Researcher: The target is Mediator of RNA polymerase II transcription subunit 18, from Microsporidia.

Target sequence: MIECSVFGYLMEVDCICNHLKLHKRTDKTVSEAVYSNGTNVLLVSKEDDGIYLSSRGPPDRNKNRMSFCSRVQKSRIRTLDTLKEFLSSFGFELVREGQVELTTFEKGAGRIEISRSISDEGNSQEVDTGRYWLVKVFVTSENTQNGERMLSRLIEELEDQVQLIKPSIK

Starting minibinder sequence: NEEYEDKAKAFVKFFKDTEEDKPELFSALFKIFMKNNSKEKTEIILEIFAKKLGFKSVKELKKKILKV

Co-folded model of the target and the binder:
């Protein structure tokens, strides 16, 4: 499956949430841990309903793409200890972890994720001026053309609420 | 030799602990493994993996689980 995504930032989310109020909404806290072996990255996420391992392939480098496109895989696992044993055996080390407050709206094949980090350090002081919400809008599809077609409709529907852009690809 | 057995055991244990059959995820993990190990070491581990999961050969394992 290919994920096509665009991103935006908001200082306040009441307007976009009200705009989306008739769609299925889910609110949860997600614990995320990023593992790397130097060349590859794996995401481990603990959600209310389980533990997940995610992998993302290299991004589509076609400059005419309107969105960030890559292959994604996500699988549920039973126990974190088994996963950690596997990761260690194959040379992966924890490089970052933290918690995210996540609100997700579902609209057909589209997803709108609104999130903010809680802080992964615990003793850092936050200033109010640094409190942005990340808005991710994406579609998962078997092919990039169809995914971007559906995504462009979502971007248009949200244009009054948030400016959505393709992130830079290194 | 014991290192190969231990790696295969960890991989098999993790595979059995996964609640969903996700060939694309395991194919991606297999590609990561091949980059970090010699071809000979990889094949030995895969032979042990195939045996522990009840496949007739590494080729059958690759076709059914790893999609390679």

Modeller: Every structure and outcome discussed here is computed rather than measured.

Researcher: What does F14Y do in the binder's first helix?

Modeller: It is predicted to impair binding. Binder Phe14 rests against the target's Leu53, Ile77, Leu83 and Phe86. The mutant cannot be placed reliably, but these greasy neighbours probably leave tyrosine's hydroxyl without a partner.

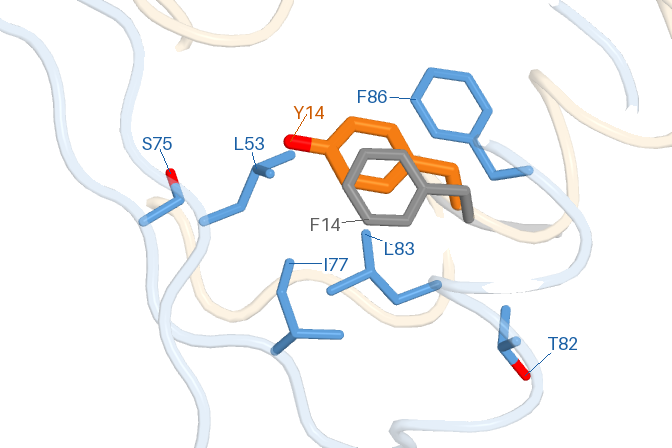
F14Y beside target Leu53, Ile77, Leu83 and Phe86, with the old side chain gray, the new one orange and the target's residues blue. Here and below, any dashes link polar atoms that lie close in one sampled model; the text goes by what most predictions agree on, which may be fewer bonds.

Researcher: And E20Y, in the following loop?

Modeller: Predicted affinity falls. Binder Glu20 only grazes target Arg76, and the mutant's position is uncertain, so contacts don't explain the loss.

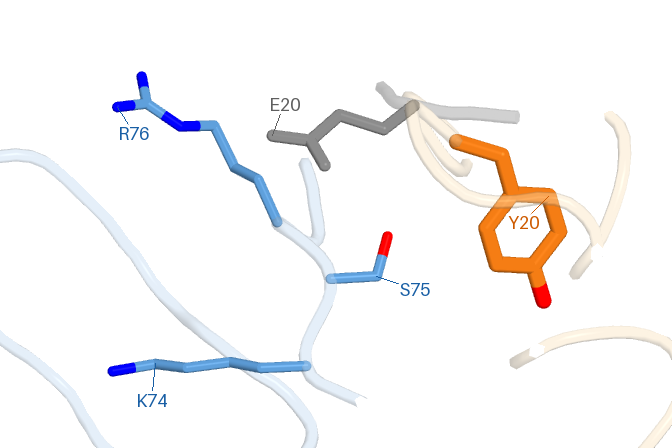
E20Y near target Lys74, Ser75 and Arg76.

Researcher: What about reversing a first-helix charge with D6R?

Modeller: The prediction is about level. Neither side chain steadily touches the target. Binder Lys7 loses its hydrogen bond to target Ser89, and binder Glu24 leaves target Gln73, at no evident cost.

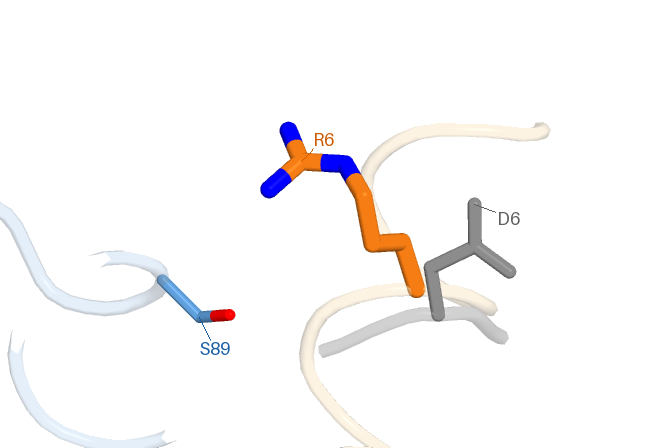
D6R near target Ser89.

Researcher: How does K7R+F11Y+F14Y fare?

Modeller: It comes out behind in the prediction, with no dependable placement. Binder Phe11 originally lies against target Phe86 and Phe90, so both tyrosines bring hydroxyls to hydrophobic surfaces. F14Y is unfavorable alone and could account for the result.

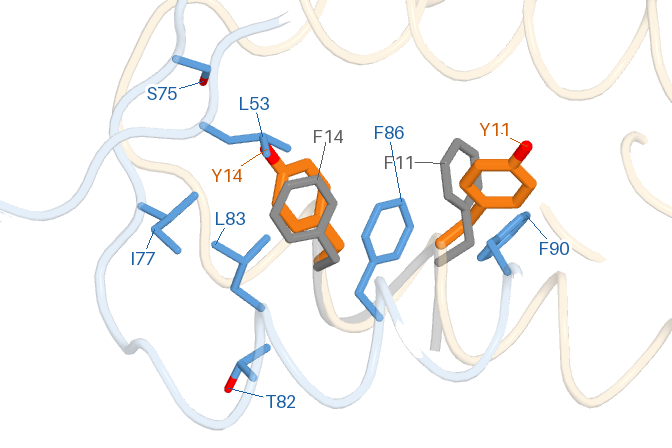
F14Y and F11Y with target Leu53, Ile77, Leu83, Phe86 and Phe90.

Researcher: What happens with D17E+L25Y+K35M?

Modeller: Predicted affinity drops, and the binding position is unresolved. In the starting binder, Asp17 hydrogen-bonds to target Arg78 and Thr79, Leu25 meets target Gln73 and Ser75, and Lys35 has no steady partner. Tyrosine may crowd the interface, but the mutations can't be separated.

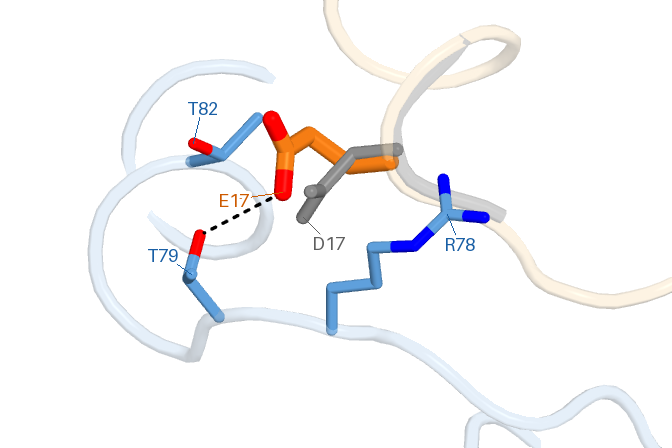
D17E with target Arg78, Thr79 and Thr82.

Researcher: And K7M+F14L+L25I, across the first two helices?

Modeller: This mutant comes out ahead in the prediction and becomes the best design so far. Binder Met7 trades lysine's hydrogen bond to the target Ser89 backbone for contact with target Phe90. Leu14 keeps target Ile77, Leu83 and Phe86, exchanging Leu53 for Thr82, while Ile25 retains leucine's partners.

Hydrogen bonds also appear from binder Lys16 to target Arg78 and from binder Asn36 to target Thr39. The hydrophobic surfaces may fit together better, though no single mutation can take the credit.

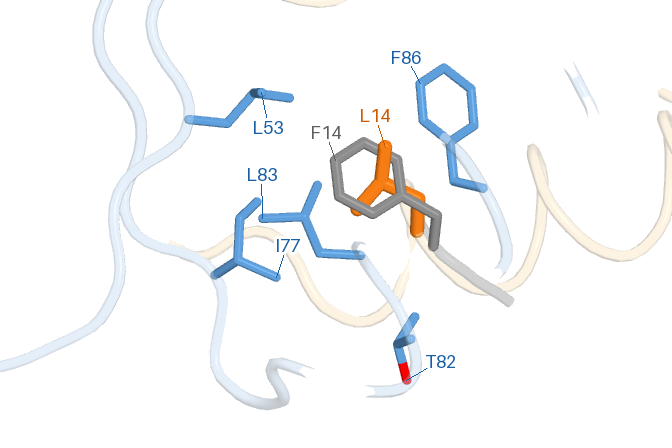
F14L among target Leu53, Ile77, Thr82, Leu83 and Phe86.

Researcher: Building on that, what does L14K+E19D do?

Modeller: Predicted affinity falls sharply, and no trustworthy complex emerges. Lysine would put a charge in the hydrophobic patch that binder Leu14 fills. Binder Glu19 forms salt bridges with target Arg76 and Arg78, which a shorter aspartate might struggle to reach.

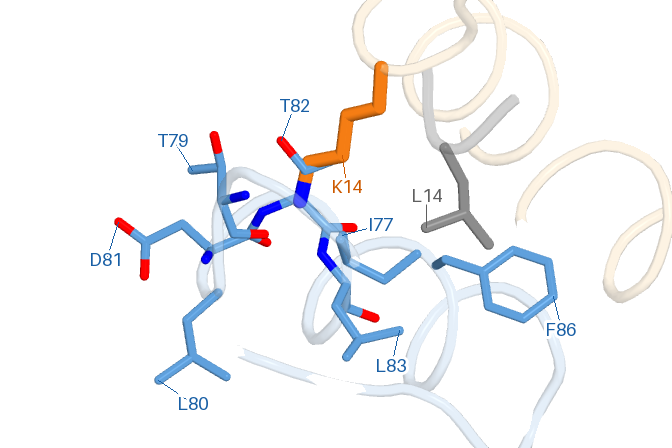
L14K laid onto the earlier design's pose, near target Ile77, Leu83 and Phe86.

Researcher: How about E24D+I25V+I32F in the second helix?

Modeller: It comes out far behind in the prediction. All three positions keep their target partners: Gln73 for Asp24, Gln73 and Ser75 for Val25, and Asn40 for Phe32. Val25 even adds target Leu53. However, binder Asn36 loses hydrogen bonds to target Thr39 and Asn40, and binder Asp17 leaves target Ile77. That suggests a shifted fit without clearly explaining so large a loss.

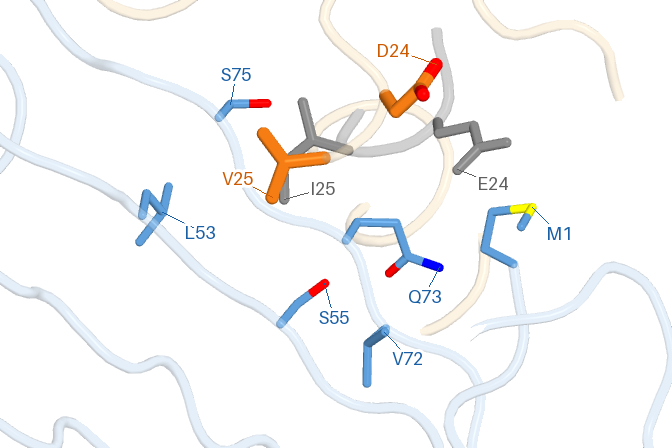
I25V and E24D with target Leu53, Gln73 and Ser75.

Researcher: What does shortening a loop side chain with E20D do?

Modeller: It is predicted to improve binding, so Asp20 is carried forward. Like the binder's Glu20, it hydrogen-bonds through its backbone to target Ser75 and also bonds to the target Arg76 backbone, though it no longer rests against Ser75. No contact is gained; perhaps the shorter side chain holds those bonds with less flexibility to give up.

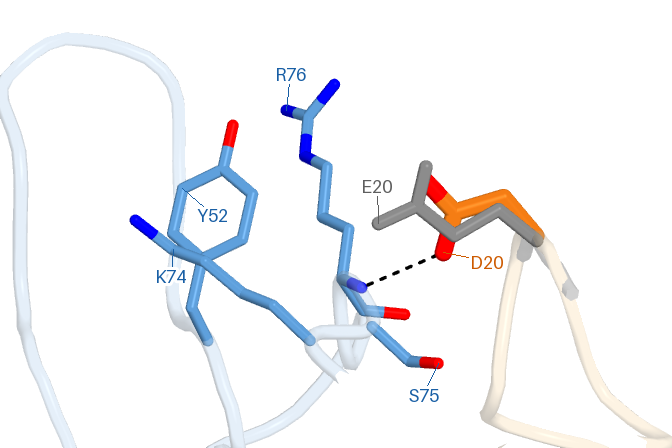
E20D beside target Lys74, Ser75 and Arg76.

Researcher: And F11H+E19W+D21H?

Modeller: Predicted affinity drops steeply, with no reliable pose. Binder His11 offers a more polar ring to target Phe86 and Phe90, and Trp19 removes the charge that pairs with the target's arginines. Either could matter. Binder Asp21 has only a glancing contact with target Ser75 to lose.

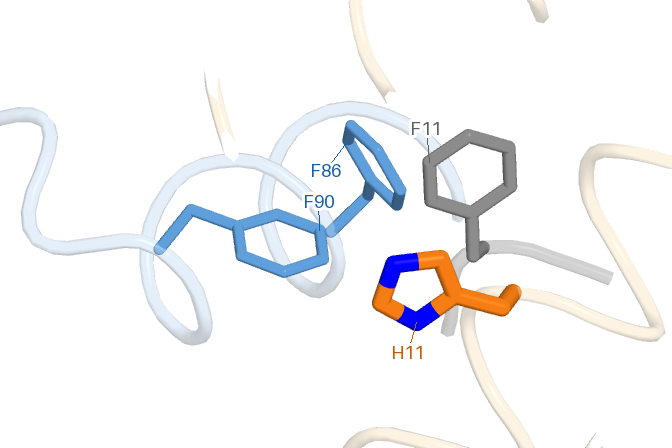
F11H with target Phe86 and Phe90.

Researcher: What comes of M7D+A10Y+F11S in the first helix?

Modeller: Predicted affinity is essentially unchanged, and the mutations aren't kept. Binder Asp7 and Ser11 hardly reach the target's phenylalanines, but Tyr10 lies against target Glu85 and Ser89, which alanine only brushes. That contact may offset the losses. Phe11 is apparently dispensable in this combination.

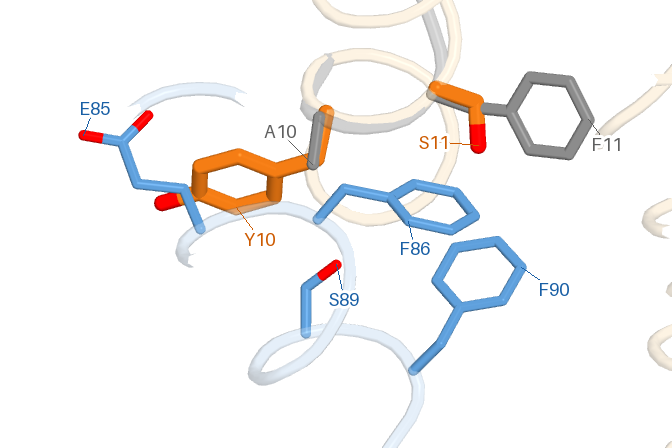
A10Y and F11S with target Glu85, Phe86, Ser89 and Phe90.

Researcher: How does F11N+L29Y compare?

Modeller: It is predicted to impair binding severely, and its placement is uncertain. Asn11 gives up the binder's aromatic contact with target Phe86 and Phe90. Binder Leu29 nestles against target Leu42 and Phe86, where tyrosine may be too large and polar. Neither effect is isolated.

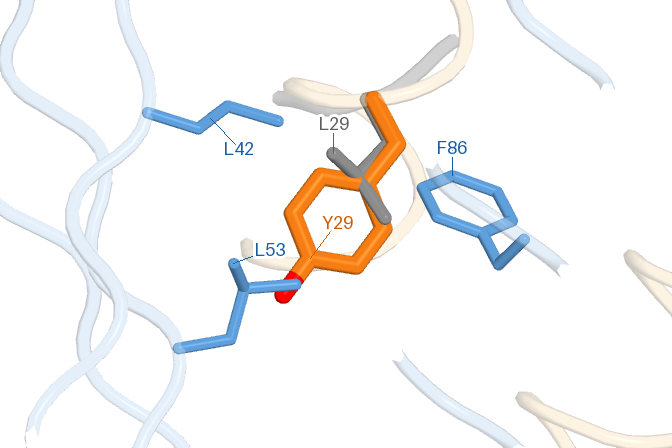
L29Y with target Leu42, Leu53 and Phe86.

Researcher: What about D17E alone?

Modeller: The prediction barely moves, and Asp17 stays. Binder Glu17 preserves the hydrogen bonds to target Arg78 and Thr79, adding one to Thr82 while losing touch with Ile77. Either acid seems to suit this polar site, which points toward L25Y or K35M in the earlier triple mutant, although the background differs.

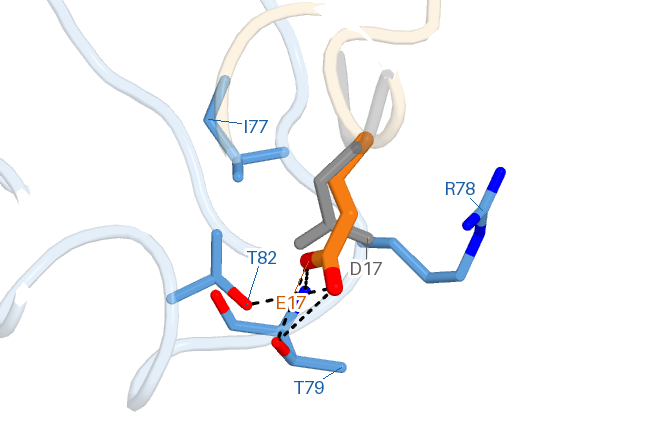
D17E with target Ile77, Arg78, Thr79 and Thr82.

Researcher: And D21Q in the loop?

Modeller: It ties in the prediction and isn't adopted. Where binder Asp21 skims target Ser75, Gln21 makes a hydrogen bond through its backbone. An extra bond evidently need not raise predicted affinity.

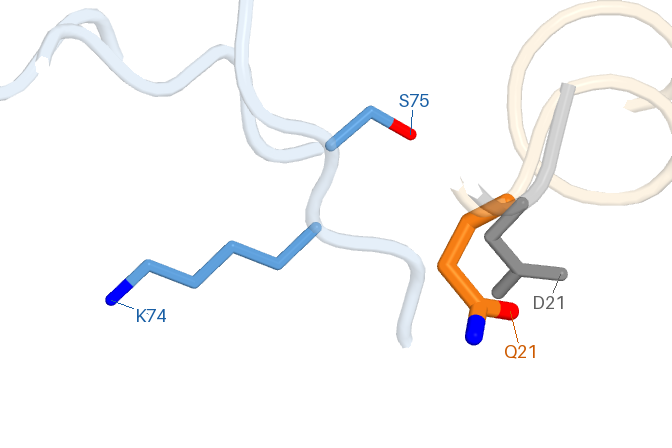
D21Q near target Lys74 and Ser75.

Researcher: What happens with D6R+D21N?

Modeller: Predicted affinity rises, making this the best design so far. Binder Asn21 hydrogen-bonds to the backbone of target Lys74, plausibly because its amide can donate a bond where aspartate cannot. Binder Arg6 still has no steady partner, and D6R was neutral in the starting design. That makes Asn21 the likelier contributor, though it isn't tested alone.

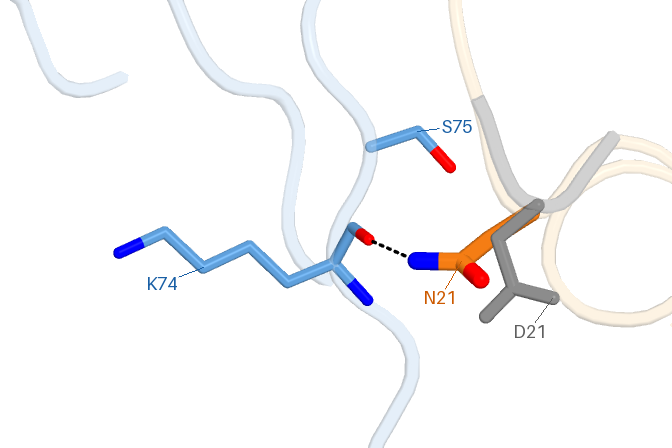
D21N beside target Lys74 and Ser75.

Researcher: What about L53M+I65V, in the binder's third and fourth helices?

Modeller: Predicted binding holds about steady, so neither is retained. These positions make no lasting target contact before or after, and both remain hydrophobic.

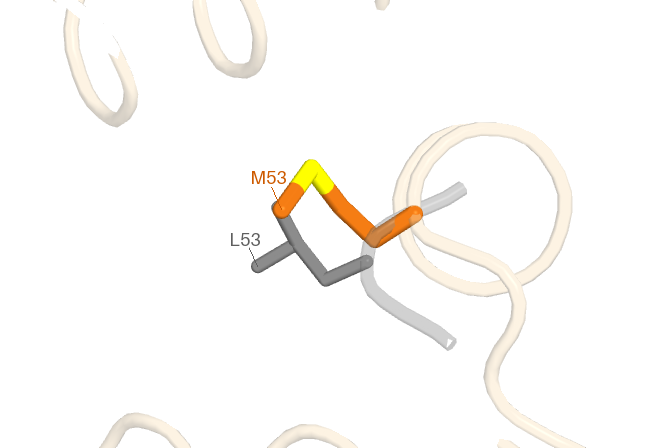
Binder mutation L53M, with no target residue close enough to draw.

Researcher: How does E19S+N21Y+I32Q do?

Modeller: It lands far behind in the prediction. Binder Ser19 keeps the backbone hydrogen bond to target Arg76 but loses the salt bridge and the side-chain contacts with Arg76 and Arg78. Tyr21 forfeits the bond to target Lys74, while Gln32 still touches target Asn40.

Binder Asp17 also loses its salt bridge to target Arg78, and binder Asp20 its bond to target Ser75. The loop's polar network seems to loosen as a whole.

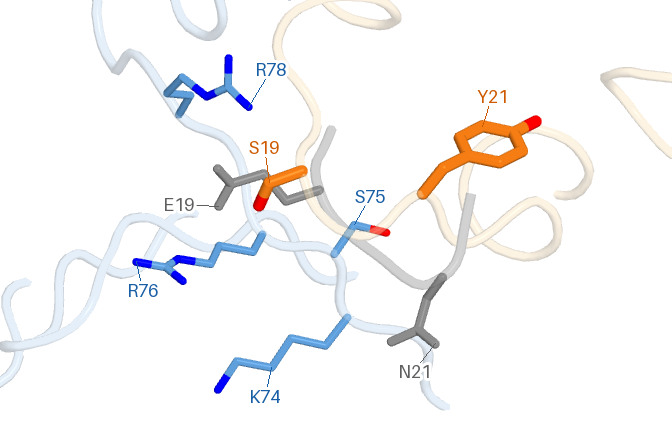
E19S and N21Y with target Lys74, Ser75, Arg76 and Arg78.

Researcher: And K39P+I45V in the third helix?

Modeller: The prediction shows no real difference, and they aren't kept. Neither binder position engages the target steadily with either side chain. Proline can disrupt helices, but appears tolerated here.

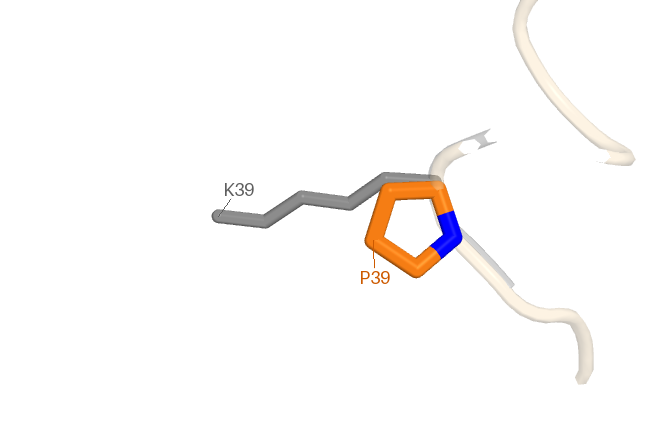
K39P, with no target residue close enough to draw.

Researcher: What does F11Y+D17E+I25L do?

Modeller: Predicted affinity declines. Binder Tyr11 still meets target Phe86 and Phe90. Glu17 keeps its hydrogen bonds but loses the Ile77 contact and Arg78 salt bridge on the target. Binder Leu25 lets go of target Gln73, and binder Leu29 of target Leu53. Since D17E was neutral earlier, the added hydroxyl or the altered fit at position 25 may be responsible.

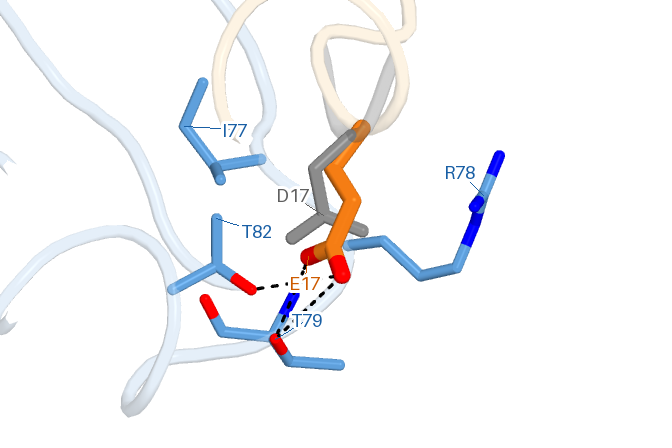
D17E with target Ile77, Arg78, Thr79 and Thr82.

Researcher: Which design is best overall?

Modeller: The one carrying D6R+K7M+F14L+E20D+D21N+L25I. It comes out far ahead of the start in the prediction, with a confidently modelled interface.

Final sequence: NEEYERMAKAFVKLFKDTEDNKPEIFSALFKIFMKNNSKEKTEIILEIFAKKLGFKSVKELKKKILKV

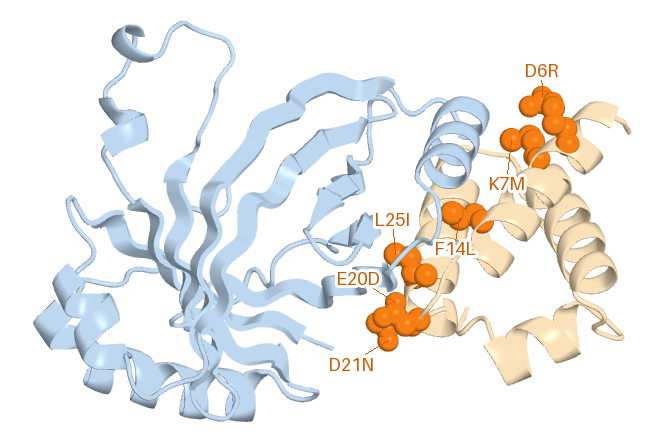
The whole final complex, with the target pale blue, the binder pale orange and side chains that differ from the start as orange spheres.

Researcher: What does this target want from a binder?

Modeller: The predictions favor hydrophobic side chains over the target's Leu42, Leu53, Ile77, Leu83, Phe86 and Phe90. The binder supplies Leu14, Ile25 and Leu29, with Met7, Phe11 and Phe33 covering target Phe90. Met7 and Phe11 can be given up, at least when Tyr10 comes with the change.

Along the target's Lys74 to Thr79, they favor precise polar partners: an acid at binder position 17, Glu19 for the arginines, and the short Asp20 and Asn21 for backbone hydrogen bonds.

They disfavor tyrosine at binder positions 14 and 20. With less certainty, because these mutations come in groups, they also argue against a charge at 14, replacing Glu19, and bulky aromatics at 21, 25, 29 or 32.